# Side-chain changes in a minibinder against a phage integrase

A largely helical protein surface that mixes nonpolar, polar and charged groups poses a chemical problem: a binder must cover the nonpolar side chains without stranding polar ones away from water. The target here was a phage integrase from Gammaproteobacteria, possibly a single domain of it, and the binder was an 85-residue miniprotein.

Target sequence: MNPPRTFEEVIIPYLQHARQHQRSYETTVHRIKPLREYFAGRVVNDLGGQDIRGYGAHRLDAGASPATINRELAALSAAINHCN

Starting binder: MTKEEKKKLNKKLLEKILFIYSIIFEVKNISLFSKNKKFGKAIQKIADEYFSEMDEELEDKESLEKYLKIGEKYKKKLKKEIEEL

All binding outcomes were derived from the interfaces of predicted structures, and neither structures nor outcomes were measured. Each trial mutated the binder and compared it with the baseline, the best design up to that point.

## Trial 1

Tyr21Ile + Ser22Leu gave lower predicted target affinity than the baseline. In the binder's first helix, Tyr21 had hydrogen-bonded to the backbone of target Asn70 and Ala74 and rested against Leu73, while Ser22 had hydrogen-bonded to target Arg53. The variant could not be placed reliably. Neither aliphatic replacement can form those bonds, a plausible cause of the decline.

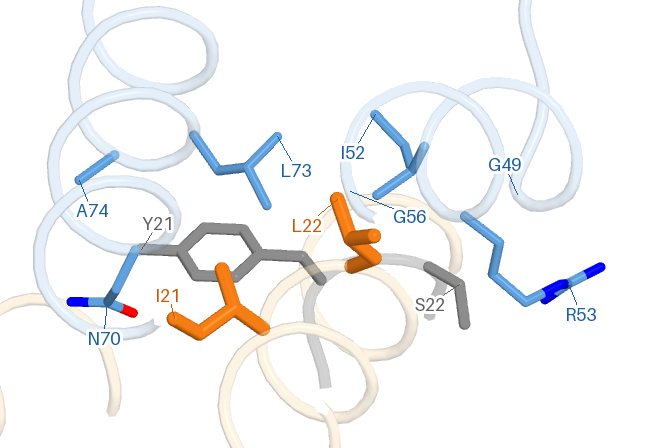
Tyr21Ile + Ser22Leu is laid onto the earlier design's pose near target Arg53, Asn70, Leu73 and Ala74, with old side chains gray, new ones orange and target residues blue. In every panel, a dashed line is a polar contact in that particular model; the discussion ignores those that don't recur across predictions.

## Trial 2

For Leu13Pro + Glu59Gln, the interface was predicted to bind far better, and this became the baseline. Binder residue 13 gave up its contact with target Pro66, while residue 59, in the second helix, still only grazed target Arg71. The binder shifted, bringing its Ser22 against target Arg53 and its Phe25 against target Leu73. Proline can bend a helix and may have prompted this repositioning, but the mutations were not tested separately.

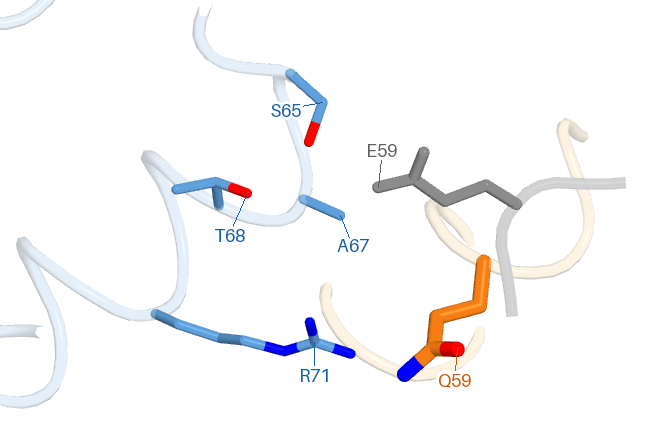
Glu59Gln is shown with target Ser65, Ala67, Thr68 and Arg71.

## Trial 3

Adding Tyr21Phe + Phe25Asn was expected to make binding far weaker. Binder Phe25 had occupied a mostly nonpolar patch formed by target Ile52, Leu73, Leu76, Ser77 and Ile80, which a small polar amide would cover poorly. Tyr21Phe also removed the hydroxyl from a residue that had hydrogen-bonded to target Asn70. No dependable arrangement emerged, and either change could have contributed.

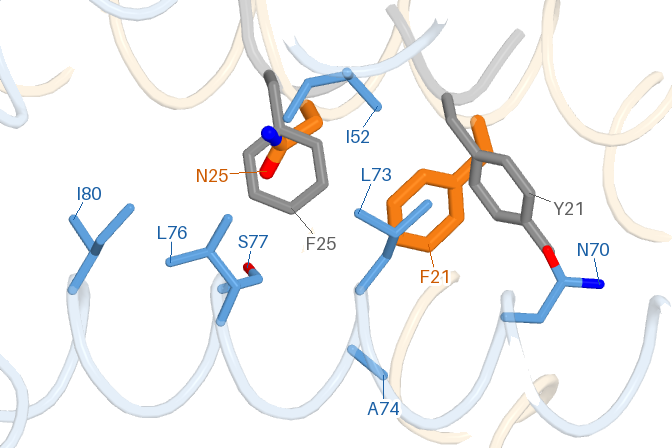
Tyr21Phe + Phe25Asn is shown with target Ile52, Asn70, Leu73, Leu76 and Ile80.

## Trial 4

The next pair, Phe25Tyr + Leu32Ser, greatly hurt predicted binding and left the binder's position uncertain. Tyrosine kept the ring at position 25 but may have pushed a hydroxyl into the nonpolar patch. Serine shortened binder residue 32, which had lain against target Ile80, so both mutations added polarity where the target offered hydrocarbon.

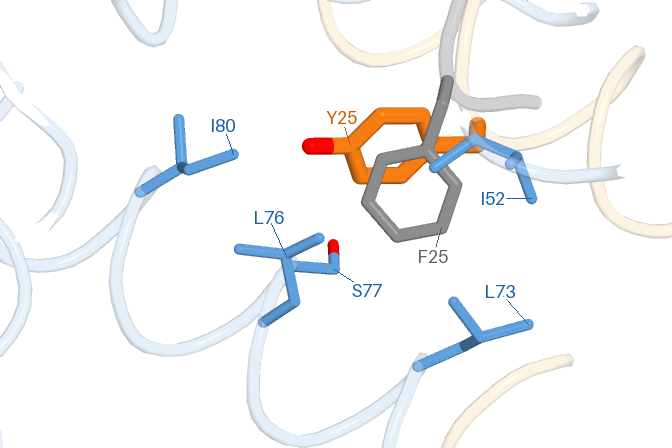
Phe25Tyr is shown with target Ile52, Leu73, Leu76, Ser77 and Ile80.

## Trial 5

When Leu14Met + Glu26Asp was modeled, it appeared to enhance binding, and it became the baseline. In the first helix, Met14 kept the leucine's contacts with target Leu60 and Pro66 and also reached Ile69, perhaps through its longer, flexible chain. The shorter Asp26 no longer lay against target Gly48 and Gly49 but still hydrogen-bonded to the Gly49 backbone. The gain came even though binder Ser22 lost its hydrogen bond to target Arg53.

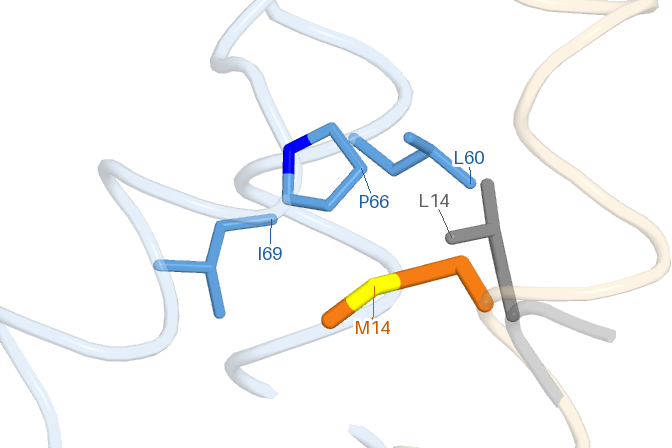
Leu14Met is shown with target Leu60, Pro66 and Ile69.

## Trial 6

Once Lys3Ala + Phe51Tyr was introduced, the predicted interaction weakened sharply. Binder residue 3 had no consistent target contact in either form, and Tyr51, in the second helix, kept the phenylalanine's contacts with target Asn70, Leu73, Ala74 and Ser77. However, binder Phe25 moved from target Leu73, Leu76 and Ser77 toward Leu47 and Gly48. The added hydroxyl may have disturbed packing between the binder's helices.

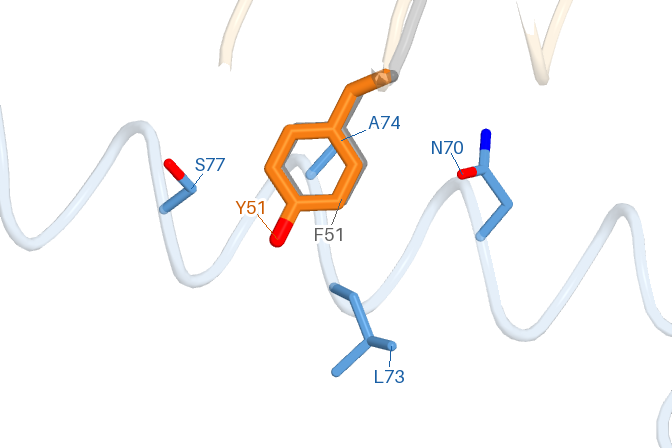
Phe51Tyr is shown with target Asn70, Leu73, Ala74 and Ser77.

## Trial 7

Tyr21Leu + Asn29Ser + Phe51Met gave predicted affinity similar to that of the baseline, which was retained. Leu21 lost the hydrogen bond to target Asn70, and Met51 lay against target Asn70 and Ala74 but left Leu73 and Ser77. Ser29 gained a hydrogen bond to the target Asn45 backbone, and binder Leu18 reached target Ile52. Gains may have offset losses; the side-chain hydrogen bond at position 21 was evidently dispensable in this combination.

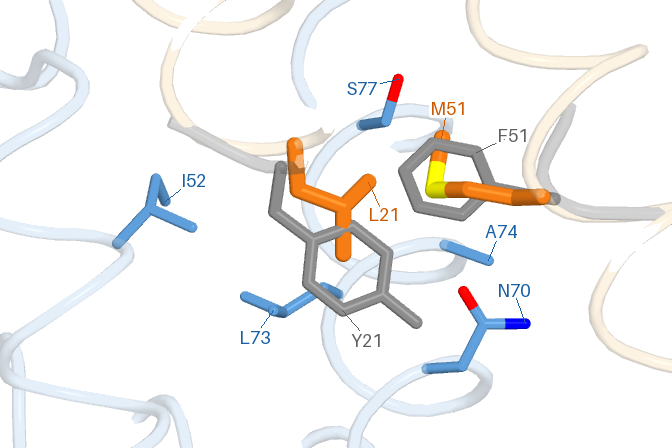
Tyr21Leu + Phe51Met is shown with target Ile52, Asn70, Leu73, Ala74 and Ser77.

## Trial 8

For Leu18Phe + Leu32Arg, the interface was predicted to bind far worse. Binder Leu18 had rested on target Gly56, and the larger ring also reached Leu60, Ile69 and Leu73. Yet the binder shifted, parting its Met14 from target Ile69 and its Tyr21 from target Asn70. Arg32 gave up the leucine's contact with target Ile80. The ring's extra reach may have come at the expense of the overall fit.

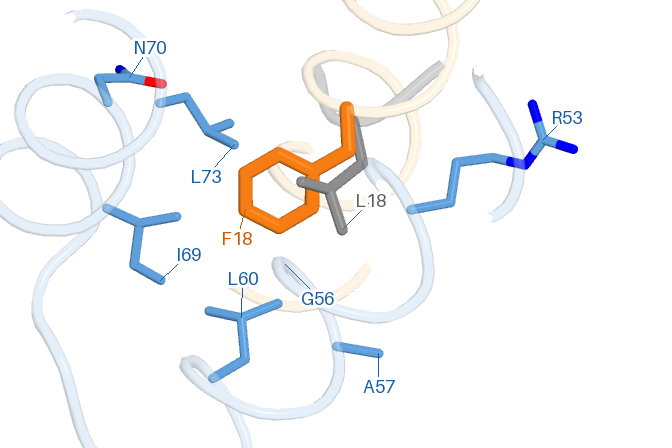
Leu18Phe is shown with target Gly56, Leu60, Ile69 and Leu73.

## Trial 9

Adding Ala47Leu + Asp48Glu + Asp55Asn, all in the second helix, was expected to make binding much weaker. Residues 47 and 48 remained at the fringe of the interface. Neutral Asn55 replaced the aspartate's salt bridge to target Arg71 with a hydrogen bond. Lost charge pairing was a plausible cause, although binder Lys28 also left target Ser77 and binder Phe25 left target Leu73.

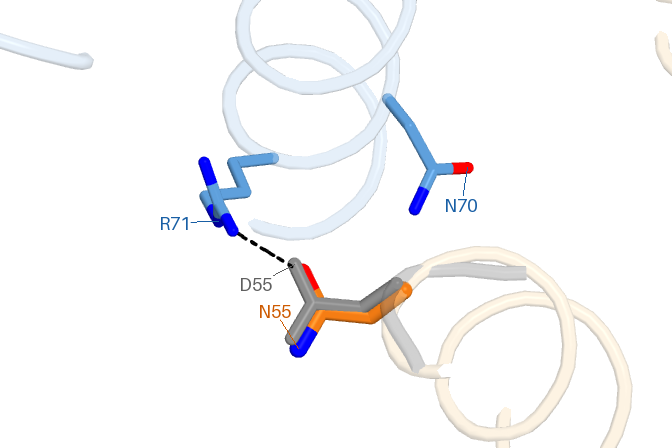
Asp55Asn is shown with target Asn70 and Arg71.

## Trial 10

The combination Lys28Leu + Phe51Met severely hurt predicted binding. Binder Lys28, in the first helix, had hydrogen-bonded to target Ser77 and Asn81, whereas leucine merely brushed Ile80. Met51 kept most of the phenylalanine's partners but not target Ser77. Since Met51 had been tolerated in trial 7, the loss of lysine's polar contacts was the likelier cause, though the backgrounds differed.

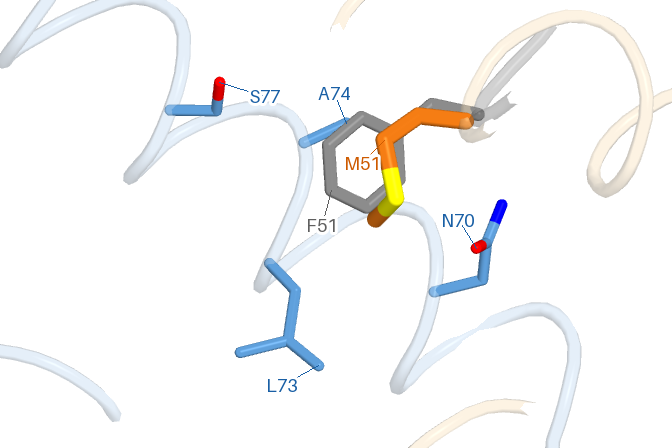
Phe51Met is shown with target Asn70, Leu73, Ala74 and Ser77.

## Trial 11

When Thr2Ser + Tyr21His + Tyr67Leu was modeled, it appeared to enhance binding, and it became the baseline. The smaller His21 ring preserved the hydrogen bond to target Asn70 and the contact with Leu73, consistent with a site that is part polar and part nonpolar. Binder residues 2, in a loop, and 67, in the third helix, stayed off the interface. Binder Lys11 gained a salt bridge to target Asp61, and binder Phe19 met target Arg53. No single mutation could be credited.

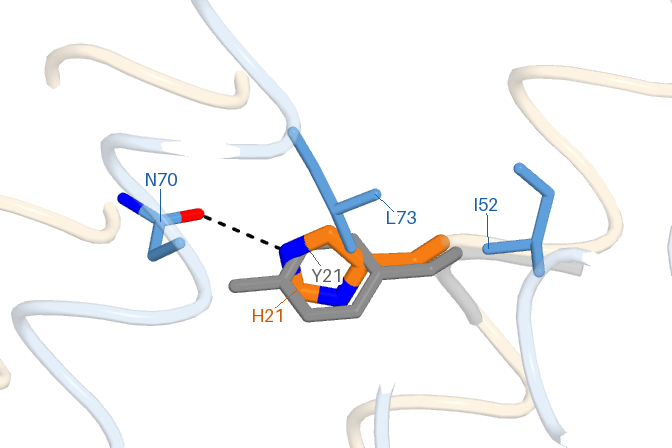
Tyr21His is shown with target Ile52, Asn70 and Leu73.

## Trial 12

Once Asn10Gln + Phe25Met + Leu58Glu was introduced, the predicted interaction weakened greatly, with no reliable placement. Binder Asn10 had made no consistent contact, but Phe25 had covered the nonpolar patch, and Leu58, in the second helix, had rested on target Pro66, Ala67 and Asn70. Exchanging a rigid ring for a flexible chain and a leucine for a charge may have loosened both helices.

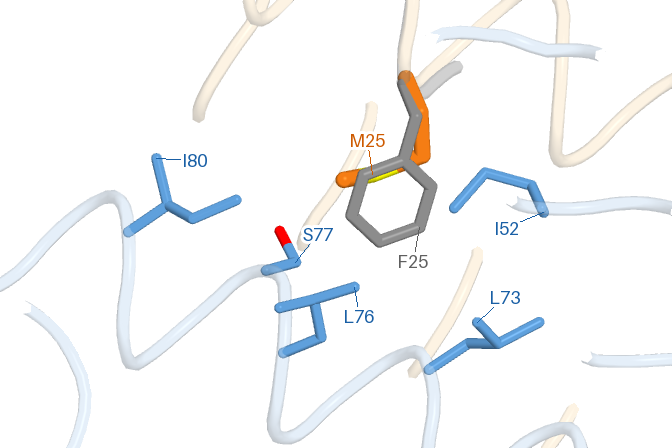
Phe25Met is shown with target Ile52, Leu73, Leu76, Ser77 and Ile80.

## Trial 13

Phe25Met + Lys35Glu gave far lower predicted affinity than the baseline. Met25 still touched target Ile52, Leu73, Leu76 and Ser77 but no longer reached Ile80. Binder residue 35 lay in a loop without a lasting target contact. Poorer coverage of the patch was a reasonable explanation, although an indirect effect of the charge reversal was not excluded.

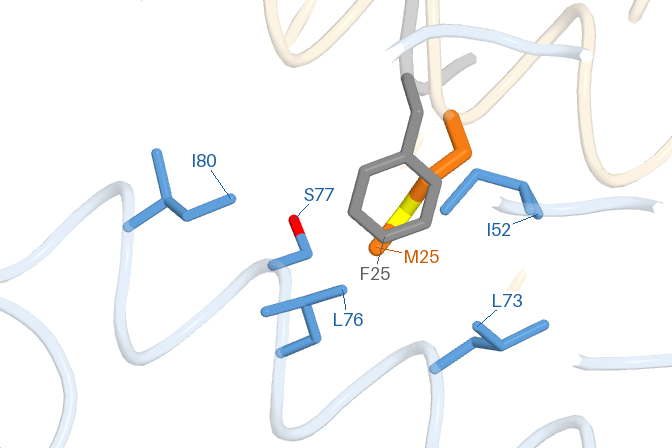
Phe25Met is shown among target Ile52, Leu73, Leu76, Ser77 and Ile80.

## Trial 14

For Phe25Met + Glu57Ala, the interface was predicted to bind far worse, and its geometry was unresolved. Binder Glu57, in the second helix, had formed a salt bridge with target Arg71 in the starting design but had no stable partner on the target in this baseline. Suspicion therefore fell again on the loss of the Phe25 ring.

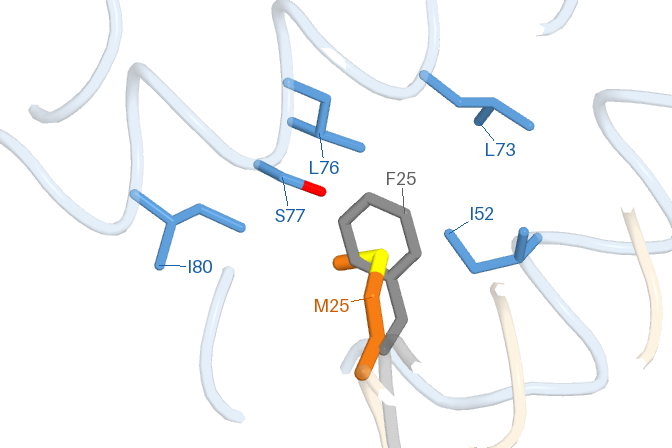
Position 25 is shown for Phe25Met, beside target Ile52, Leu73, Leu76 and Ile80.

## Trial 15

Adding Asn10Gln + Phe25Met was expected to make binding far weaker. The binder again could not be positioned with confidence. This variant repeated trial 12 with Leu58 intact, so the glutamate was not needed for a large loss. With binder Asn10 outside the interface, Phe25Met was the more probable cause.

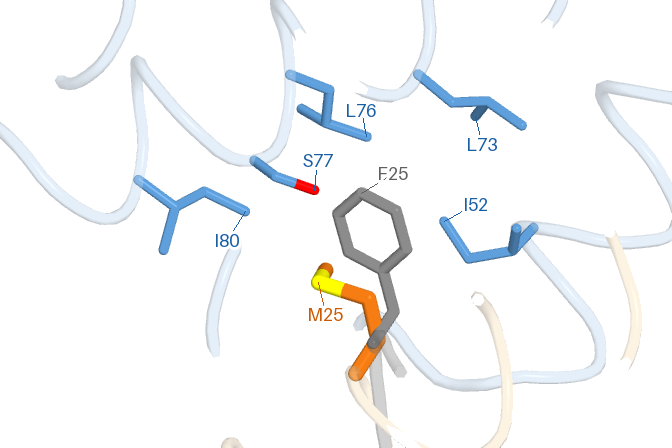
Phe25Met is drawn with target Ile52, Leu73, Leu76, Ser77 and Ile80.

## Trial 16

The set Pro13Leu + Phe51Met + Leu58Glu greatly hurt predicted binding and yielded no trustworthy complex. Binder Pro13 had not held a target contact, but restoring leucine may have undone the repositioning of trial 2. The other mutations altered the second helix's nonpolar contacts, around target Leu73 and Pro66 respectively. Their contributions could not be separated.

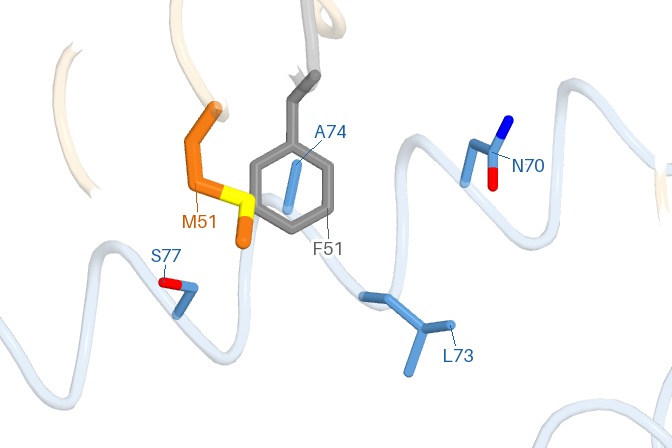
Phe51Met is drawn beside target Asn70, Leu73, Ala74 and Ser77.

## Trial 17

When Phe25Met + Leu32Pro + Leu58Glu was modeled, it appeared to leave binding about the same, and the baseline was retained. Pro32 left target Ile80 and Asn84, and Glu58 only grazed target Ala67. The binder shifted: Met25 exchanged target Leu73 and Ser77 for Leu47 and Gly48, while binder Asn10 and Ile17 reached target Pro66. This alternative fit may have compensated for the losses, which included the salt bridge to target Asp61.

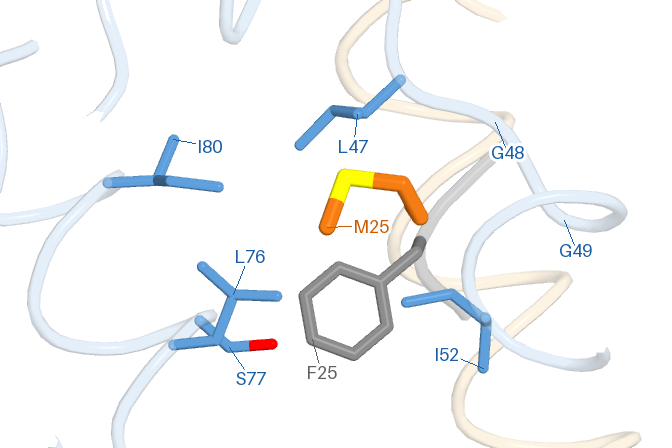
Phe25Met is shown with target Leu47, Gly48, Ile52, Leu76 and Ile80.

## Trial 18

Once Phe25Met + Leu58Glu was introduced, the predicted interaction weakened sharply, and no credible placement was found. Only Leu32Pro distinguished trial 17 from this variant, so the proline accounted for the tolerance seen there. It may have reshaped the end of the first helix, permitting a fit that did not depend on binder Phe25 and Leu58.

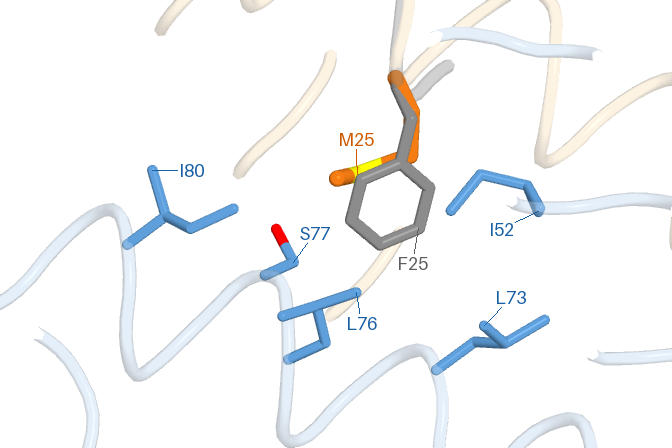
The Phe25Met mutation is shown near target Ile52, Leu73, Leu76 and Ile80.

## Trial 19

Lys35Glu + Glu57Ala + Leu58Glu gave far lower predicted affinity than the baseline, and the binder's position was uncertain although Phe25 was intact. Of the mutated residues, only Leu58 had consistently touched the target. A carboxylate probably suited target Pro66 and Ala67 poorly in the baseline arrangement, though the other charge changes may have contributed.

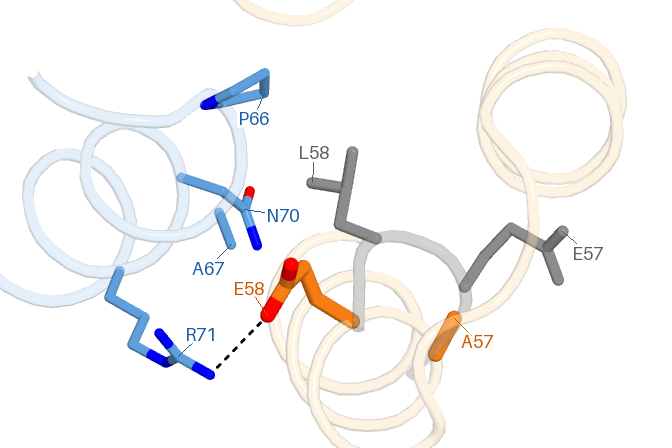
Glu57Ala + Leu58Glu is shown with target Pro66, Ala67, Asn70 and Arg71.

## The final design and what the target favors

The best design came from trial 11 and carried Thr2Ser + Leu13Pro + Leu14Met + Tyr21His + Glu26Asp + Glu59Gln + Tyr67Leu. Its interface was modeled with confidence, and it was predicted to bind far better than the starting design.

Final binder: MSKEEKKKLNKKPMEKILFIHSIIFDVKNISLFSKNKKFGKAIQKIADEYFSEMDEELQDKESLEKLLKIGEKYKKKLKKEIEEL

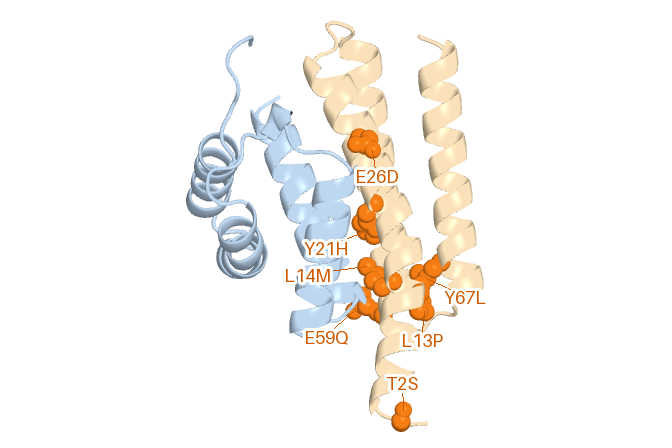
The whole final complex is shown with the target pale blue, the binder pale orange and side chains that differ from the start as orange spheres.

The predictions favored nonpolar side chains along two binder helices: Phe25 on the patch around target Ile52, Leu73, Leu76 and Ile80, Phe51 against target Leu73 and Ala74, and Met14 and Leu58 around target Pro66. The favored arrangement also placed binder Leu18 over target Gly56 and binder Leu32 against target Ile80, and it first appeared with Pro13 and Gln59.

Around these, the predictions favored matched polar groups: binder His21 with target Asn70, Lys28 with target Ser77 and Asn81, Asp26 with the target Gly49 backbone, and charge pairs from Asp55 to target Arg71 and from Lys11 to target Asp61.

They disfavored variants with polar residues at binder position 25, a hydroxyl at 51, extra bulk at 18, leucine at 28 or a neutralized 55. Methionine at 25 and glutamate at 58 were tolerated only alongside Pro32, in a shifted fit with no predicted gain. Because every trial combined mutations, these preferences remained inferences about individual positions.